The target is an HTH crp-type domain-containing protein from Pseudomonadota. Its binding site is mostly helical, with a hydrophobic patch, a short loop and several charged side chains.

Target sequence: MAAGDRVATVPERMADHWRAGIFPLLNLFLTMHRSLTEHEEMGPSVLLIYCTVCVGNIQKLMRERNVPDAFVATAVLPREWVVPMSRSAIAAATGLPRETVRRHVGHLIDQGLLIEDPRGGVTIVPGAIQDRGYEPLLEKLLTEFARTGEALLRAGVIEVKPGG

The starting design was a 79-residue minibinder that met this site with two helices and an N-terminal loop: GLKPGRFKYYDIDELKEYLGFAKSMRALARILKPEMVAFMKEEGNSEEDIKEDSDRVDEDDKGFSALIEDLEEAIKQKQ

Predicted starting complex, target first:
């Protein structure tokens, strides 16, 4: 796929072939949910909290534009690049009750999946990406996403458009 | 089988919520598989592609089934 190419939907095809779109997407949905929940043996609320902390910790880094080189080249991010997320912020972002968030965050700390940060709030444990098998998990998820894209392309419900 | 301590941080209400989720996901897999396979055949997909996608749904079904059994046992132990 050349630079400038884009992937677009084919609306007229979807109107007559909606199952060609929804079935690959549902297959992906099932596999992603199973893979994520099994990796750390997390229920859906716990998984949502954990993922929310992951995103919240790196949100500032993602906005600052010079991240791509450092992000790619550095296996473990410096602590000053990681912004802790408060339990109140987690509850707001997830929509979960505050007591539920407090309880699950406490359990995640006891399990060694989150840590309390001296600046207040929690972060993912440094090095978790490497130590807990998240790199192979990401590869699996990207593979399943790519296979889903291939199924959608074969069905003609999405297409690659040259040069935008 | 249920590993010791797997759900030690979950109260009974959280276990029941998780169980409901797991049952819903397995039900979705079981609805999806026959419809997806029938549609893929109608569209002329290869037997290899159909088997690959069908096997993925089967692995998901097996995973959720094992999870359901563990959650039911954990709930029984807390009651």
């Amino acid at each position: 796929m050349a630079a400038g190419d884009r992937v677009a939907t084919v609306p007229e095809r979807m109107a007559d072939h909606w199952r060609a779109g929804i079935f690959p997407l549902l297959n992906l949905f099932l596999t992603m949910h199973r893979s994520l929940t099994e990796h750390e043996e997390m229920g859906p609320s716990v998984l949502l909290i954990y993922c929310t902390v992951c995103v919240g910790n790196i949100q500032k880094l993602m906005r600052e534009r010079n991240v791509p080189d450092a992000f790619v080249a550095t296996a473990v991010l410096p602590r000053e690049w990681v912004v802790p997320m408060s339990r109140s912020a987690i509850a707001a972002a997830t929509g979960l009750p505050r007591e539920t968030v407090r309880r699950h965050v406490g359990h995640l700390i006891d399990q060694g999946l989150l840590i309390e940060d001296p600046r207040g709030g929690v972060t993912i444990v440094p090095g978790a990406i490497q130590d807990r098998g998240y790199e192979p998990l990401l590869e699996k998820l990207l593979t399943e996403f790519a296979r889903t894209g291939e199924a959608l392309l074969r069905a003609g419900v999405i297409e690659v458009k040259p040069g935008g | 089988g249920l590993k010791p301590g797997r759900f030690k941080y979950y109260d009974i209400d959280e276990l029941k919520e998780y169980l409901g989720f797991a049952k819903s996901m397995r039900a979705l897999a079981r609805i999806l598989k026959p419809e997806m396979v029938a549609f893929m055949k109608e569209e002329g997909n290869s037997e290899e592609d159909i088997k690959e996608d069908s096997d993925r749904v089967d692995e998901d079904d097996k995973g959720f089934s094992a999870l359901i059994e563990d959650l039911e046992e954990a709930i029984k132990q807390k009651q």

All structures and binding effects here were predicted by a model, not measured in an experiment. Each variant was made from the best design at that point, called the template, and mutations always refer to the binder.

## Variant 1: R56M

R56M seemed to diminish predicted affinity. Arg56, on the binder's second helix, had rested against target Asn27 and formed a salt bridge with target Glu144, though it also sat near the like charge of target Arg147. Methionine removed the charge, and the model found no convincing placement for the binder. The salt bridge was probably worth more than any relief from repulsion.

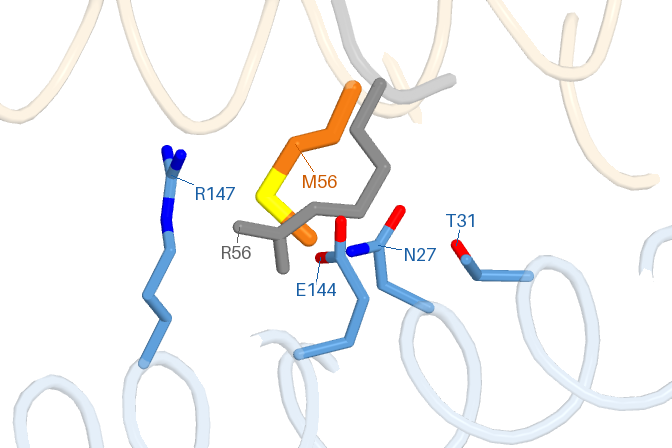
R56M, with the old side chain in gray, the new one in orange, and target Asn27, Thr31, Glu144 and Arg147 in blue. Dashes in these pictures mark polar contacts in a single prediction; the description keeps to bonds found in a majority of the models.

## Variant 2: F64D

The prediction for F64D was a setback. Binder Phe64, on helix 2, had lain against target Arg34. Aspartate could in principle pair with that arginine, but no reliable complex emerged. An aromatic ring can cover an arginine's long side chain, which a short carboxylate may have been unable to match.

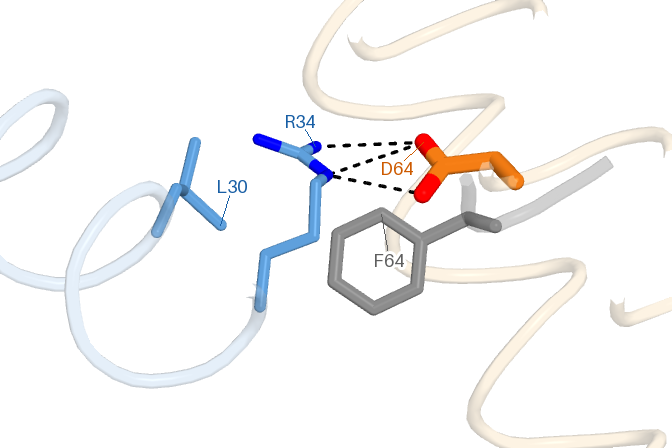
F64D beside target Leu30 and Arg34.

## Variant 3: R56Y

When R56Y was introduced, the modelled complex was weaker, and its geometry was uncertain. Tyrosine offered bulk and a hydroxyl, but no salt bridge to target Glu144. Two quite different neutral replacements had now lost to arginine, suggesting that the positive charge mattered.

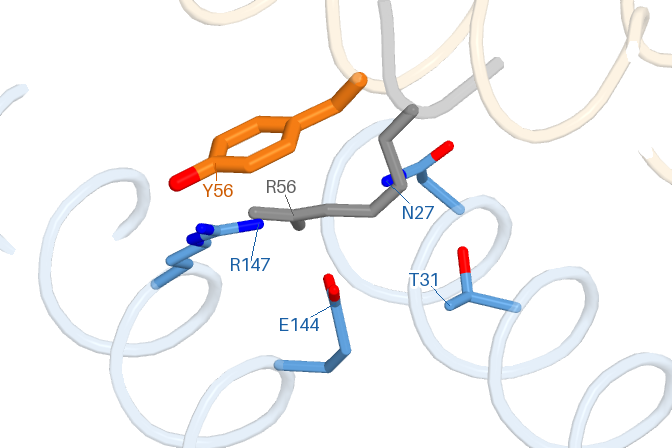
R56Y among target Asn27, Thr31, Glu144 and Arg147.

## Variant 4: M25E/E35Y

Versus the template, M25E/E35Y was predicted to bind worse. On binder helix 1, Met25 had contacted target Phe29, Leu30 and His33, while Glu35 had touched target Phe23. The variant could not be placed reliably. Putting a carboxylate against a largely hydrophobic surface was the likelier problem, although neither mutation was tested alone.

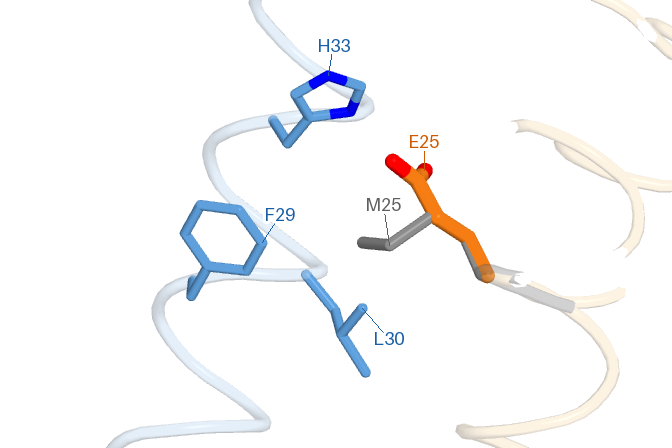
M25E facing target Phe29, Leu30 and His33.

## Variant 5: R6H/L32Q

Predicted binding worsened with R6H/L32Q. Arg6 in the binder's loop had formed a salt bridge with target Glu41, and Leu32 on helix 1 had nestled among target Phe23, Leu26 and Asn27. No dependable arrangement was found afterward. Histidine is mostly neutral and glutamine is polar, so either the charge pair or the hydrophobic fit could have suffered.

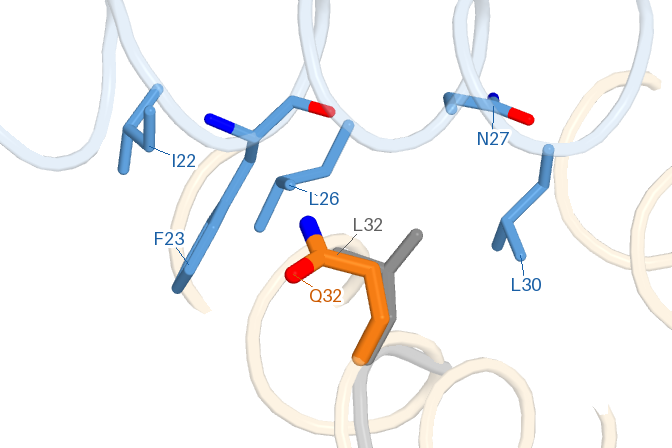
L32Q, overlaid on the earlier design's pose, with target Ile22, Phe23, Leu26, Asn27 and Leu30.

## Variant 6: Y18F

With Y18F included, the binder was expected to outbind the template. Tyr18 on helix 1 had hydrogen-bonded to the backbone of target Met42 and lain along Met42, Gly43 and Pro44. Phenylalanine gave up that bond and contacted target Thr37, Glu41, Met42 and Gly43, while binder Ala29 gained contact with target Leu30. Losing the hydroxyl may have let the ring settle more comfortably. This variant became the template.

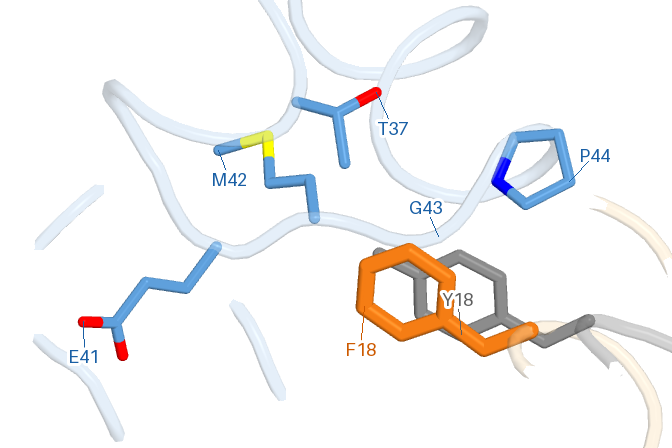
Y18F against target Thr37, Glu41, Met42, Gly43 and Pro44.

## Variant 7: D11N

D11N appeared to enhance computed affinity and was carried forward. Asp11 in the binder's loop had made no consistent target contact, whereas asparagine touched target Arg103. Binder Glu17 also picked up target Pro44. Removing a negative charge near an arginine is not an obvious gain, so a local adjustment of the loop may have been responsible.

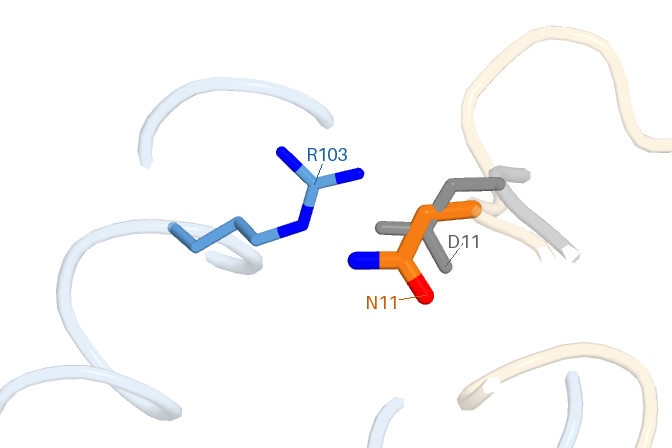
D11N next to target Arg103.

## Variant 8: E14D/D58S/E59K

E14D/D58S/E59K amounted to a predicted improvement, and all three entered the template. On helix 1, the shorter Asp14 kept the salt bridge to target Arg103 but lost glutamate's packing against target Arg103 and His104. On helix 2, position 58 had no lasting target contact before or after. Position 59 went from grazing target Arg34 to placing a like charge near it. These contacts did not explain the gain.

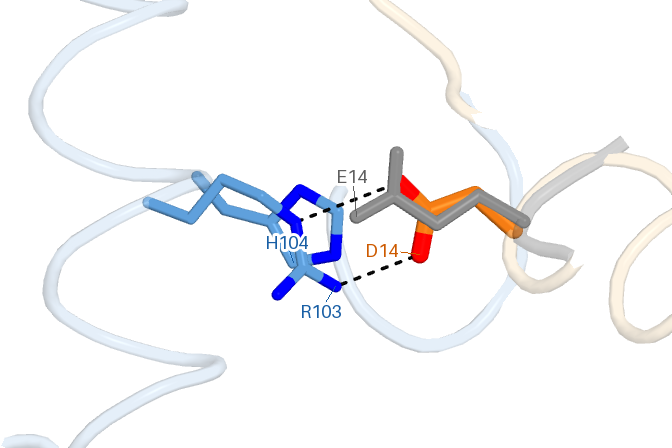
E14D with target Arg103 and His104.

## Variant 9: L28F/L32P/F39E

Introducing L28F/L32P/F39E made the predicted complex far weaker. All three sat on helix 1, where Leu28 had covered target Leu26, Phe29 and Leu30, Leu32 had met target Phe23, Leu26 and Asn27, and Phe39 had reached target Arg19, Ala20 and Phe23. The model no longer settled on a binding mode. Added bulk, a helix-breaking proline and a charge on the hydrophobic face were all plausible causes.

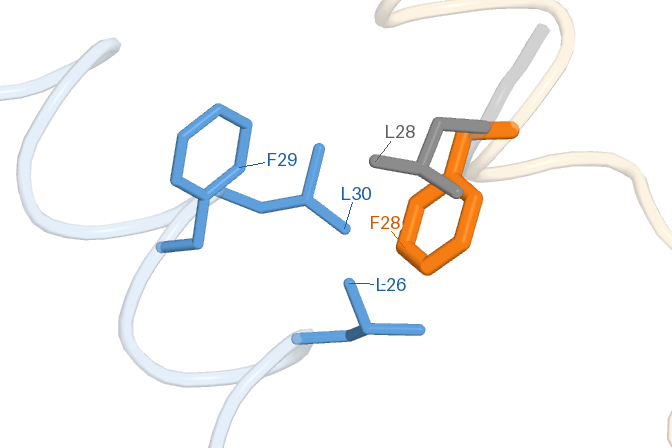
L28F beside target Leu26, Phe29 and Leu30.

## Variant 10: D60E

Compared with the template, D60E bound worse in the model. Asp60 on helix 2 had formed a salt bridge with target Arg34 and hydrogen bonds to both the side chain and backbone of target Thr31. Glutamate kept the bridge and the packing against target Leu30, Thr31 and Arg34, but lost the hydrogen bonds, probably because it was too long. Binder Phe18 also lost contact with target Glu41.

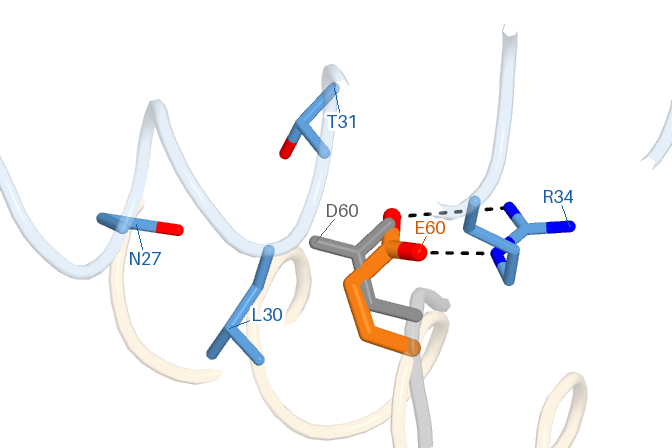
D60E among target Asn27, Leu30, Thr31 and Arg34.

## Variant 11: E43L/D60A

Modelled binding worsened sharply with E43L/D60A, and no trustworthy complex was obtained. Leucine could not keep the salt bridge from Glu43 on helix 1 to target Arg13, nor could alanine supply Asp60's polar bonds to target Thr31 and Arg34. The result fitted an important role for Asp60, though E43L may have shared the blame.

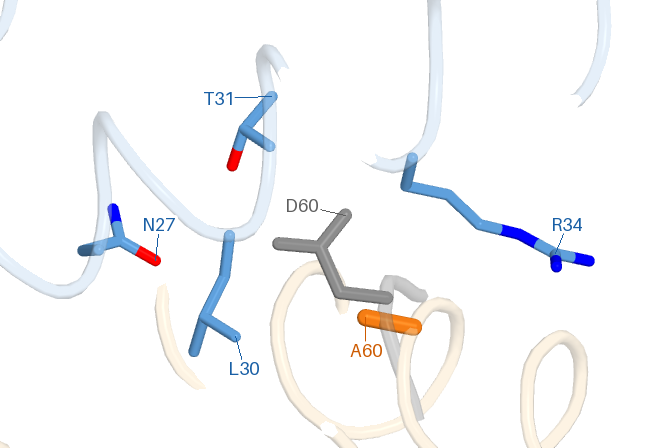
D60A with target Asn27, Leu30, Thr31 and Arg34.

## Variant 12: R26V/K62R

With R26V/K62R in place, the binder was predicted to outperform the template, and both mutations were kept. Neither position 26 on helix 1 nor position 62 on helix 2 engaged the target consistently, before or after, and binder Met25 lost contact with target His33. The interface offered no explanation, though an effect on the binder's own fold was possible.

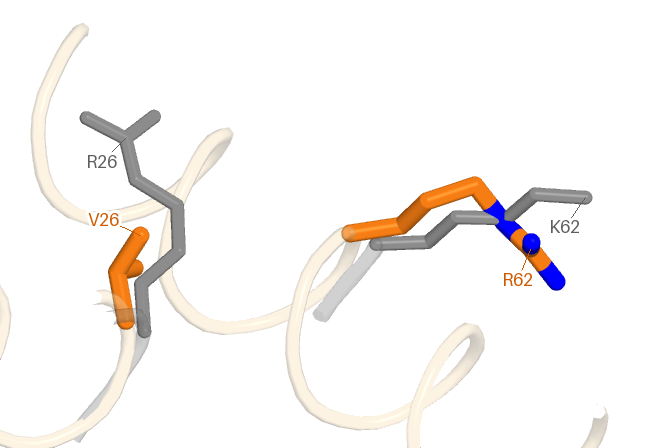
R26V and K62R, with no target residue near enough to show.

## Variant 13: E52L/L67F

E52L/L67F seemed to reduce predicted affinity greatly. On helix 2, Glu52 had only brushed target Arg147, and Leu67 had only brushed target Thr37. Both replacements made fuller contact with those partners, but binder Tyr10 lost a hydrogen bond to the backbone of target Glu41. The new packing may have shifted the binder, or the acid near target Arg147 may have been missed.

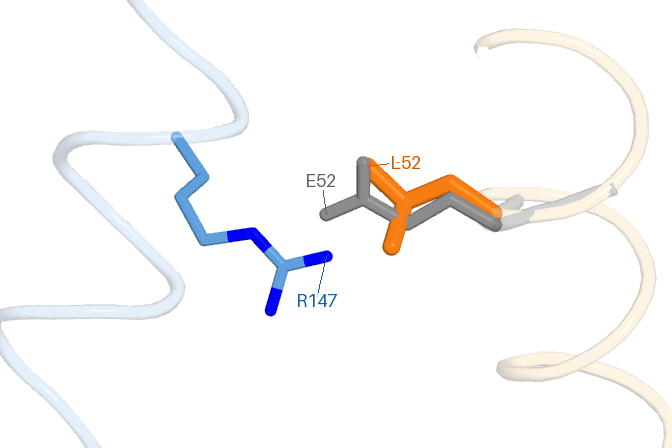
E52L next to target Arg147.

## Variant 14: K76A

K76A came out as a roughly neutral change in the predictions and was not adopted. Neither lysine nor alanine at this position, late in helix 2, made sustained contact with the target.

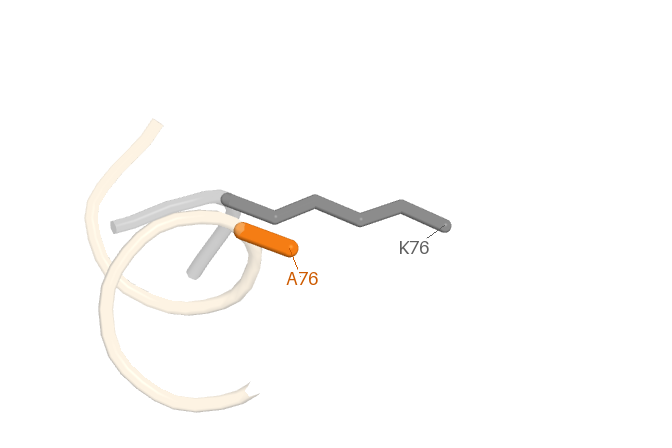
K76A, with no target residue close enough to appear.

## Variant 15: F18Y/D49F

When F18Y/D49F was introduced, the computed complex was weaker. The restored Tyr18 hydrogen-bonded to target Glu41 and stayed along the target's loop, but lost target Thr37. On helix 2, position 49 traded a glancing contact with target Arg154 for one with Arg147, and binder Phe7 gained contact with target Glu41. The loss agreed with the earlier preference for Phe18, although D49F could have contributed.

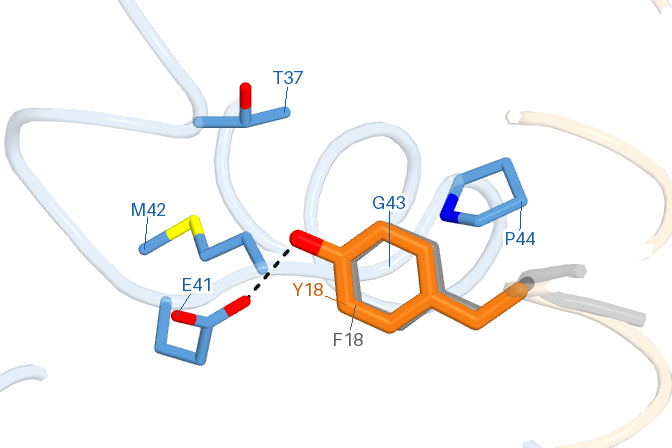
F18Y against target Thr37, Glu41, Met42, Gly43 and Pro44.

## The resulting design and its lessons

The best design was variant 12, which carried D11N/E14D/Y18F/R26V/D58S/E59K/K62R. It was predicted to bind far better than the start, with a confidently modelled interface.

Final sequence: GLKPGRFKYYNIDDLKEFLGFAKSMVALARILKPEMVAFMKEEGNSEEDIKEDSDRVSKDDRGFSALIEDLEEAIKQKQ

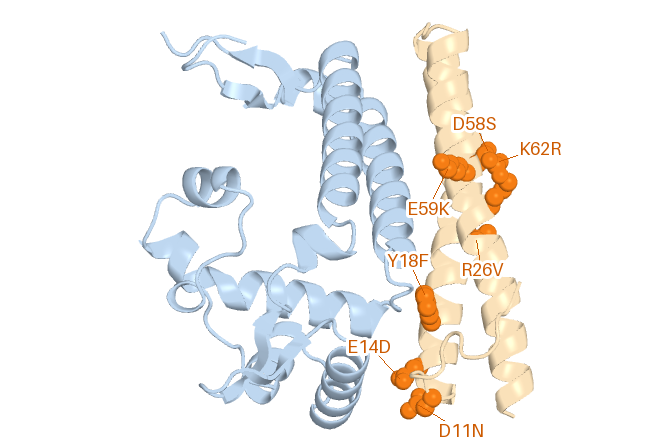
The final complex, with the target in pale blue, the binder in pale orange, and side chains that differ from the start as orange spheres.

The predictions favored a hydrophobic face on binder helix 1, with Met25, Leu28, Leu32 and Phe39 covering the target's patch around Phe23, Leu26, Phe29 and Leu30. Variants that put charge, polarity or proline there all lost ground, though each carried several mutations. Against the target's loop, phenylalanine was preferred to tyrosine at binder position 18, and near target Arg103, asparagine was preferred to aspartate at position 11.

On helix 2, the model favored Arg56 for target Glu144, the short acid Asp60 for target Thr31 and Arg34, and Phe64 over an acid beside that same arginine. Binder Arg6, Asp14 and Glu43 added salt bridges to target Glu41, Arg103 and Arg13, respectively. The predictions argued against neutralizing Arg56, lengthening Asp60, or assuming that extra hydrophobic contact at the edge of the site would help.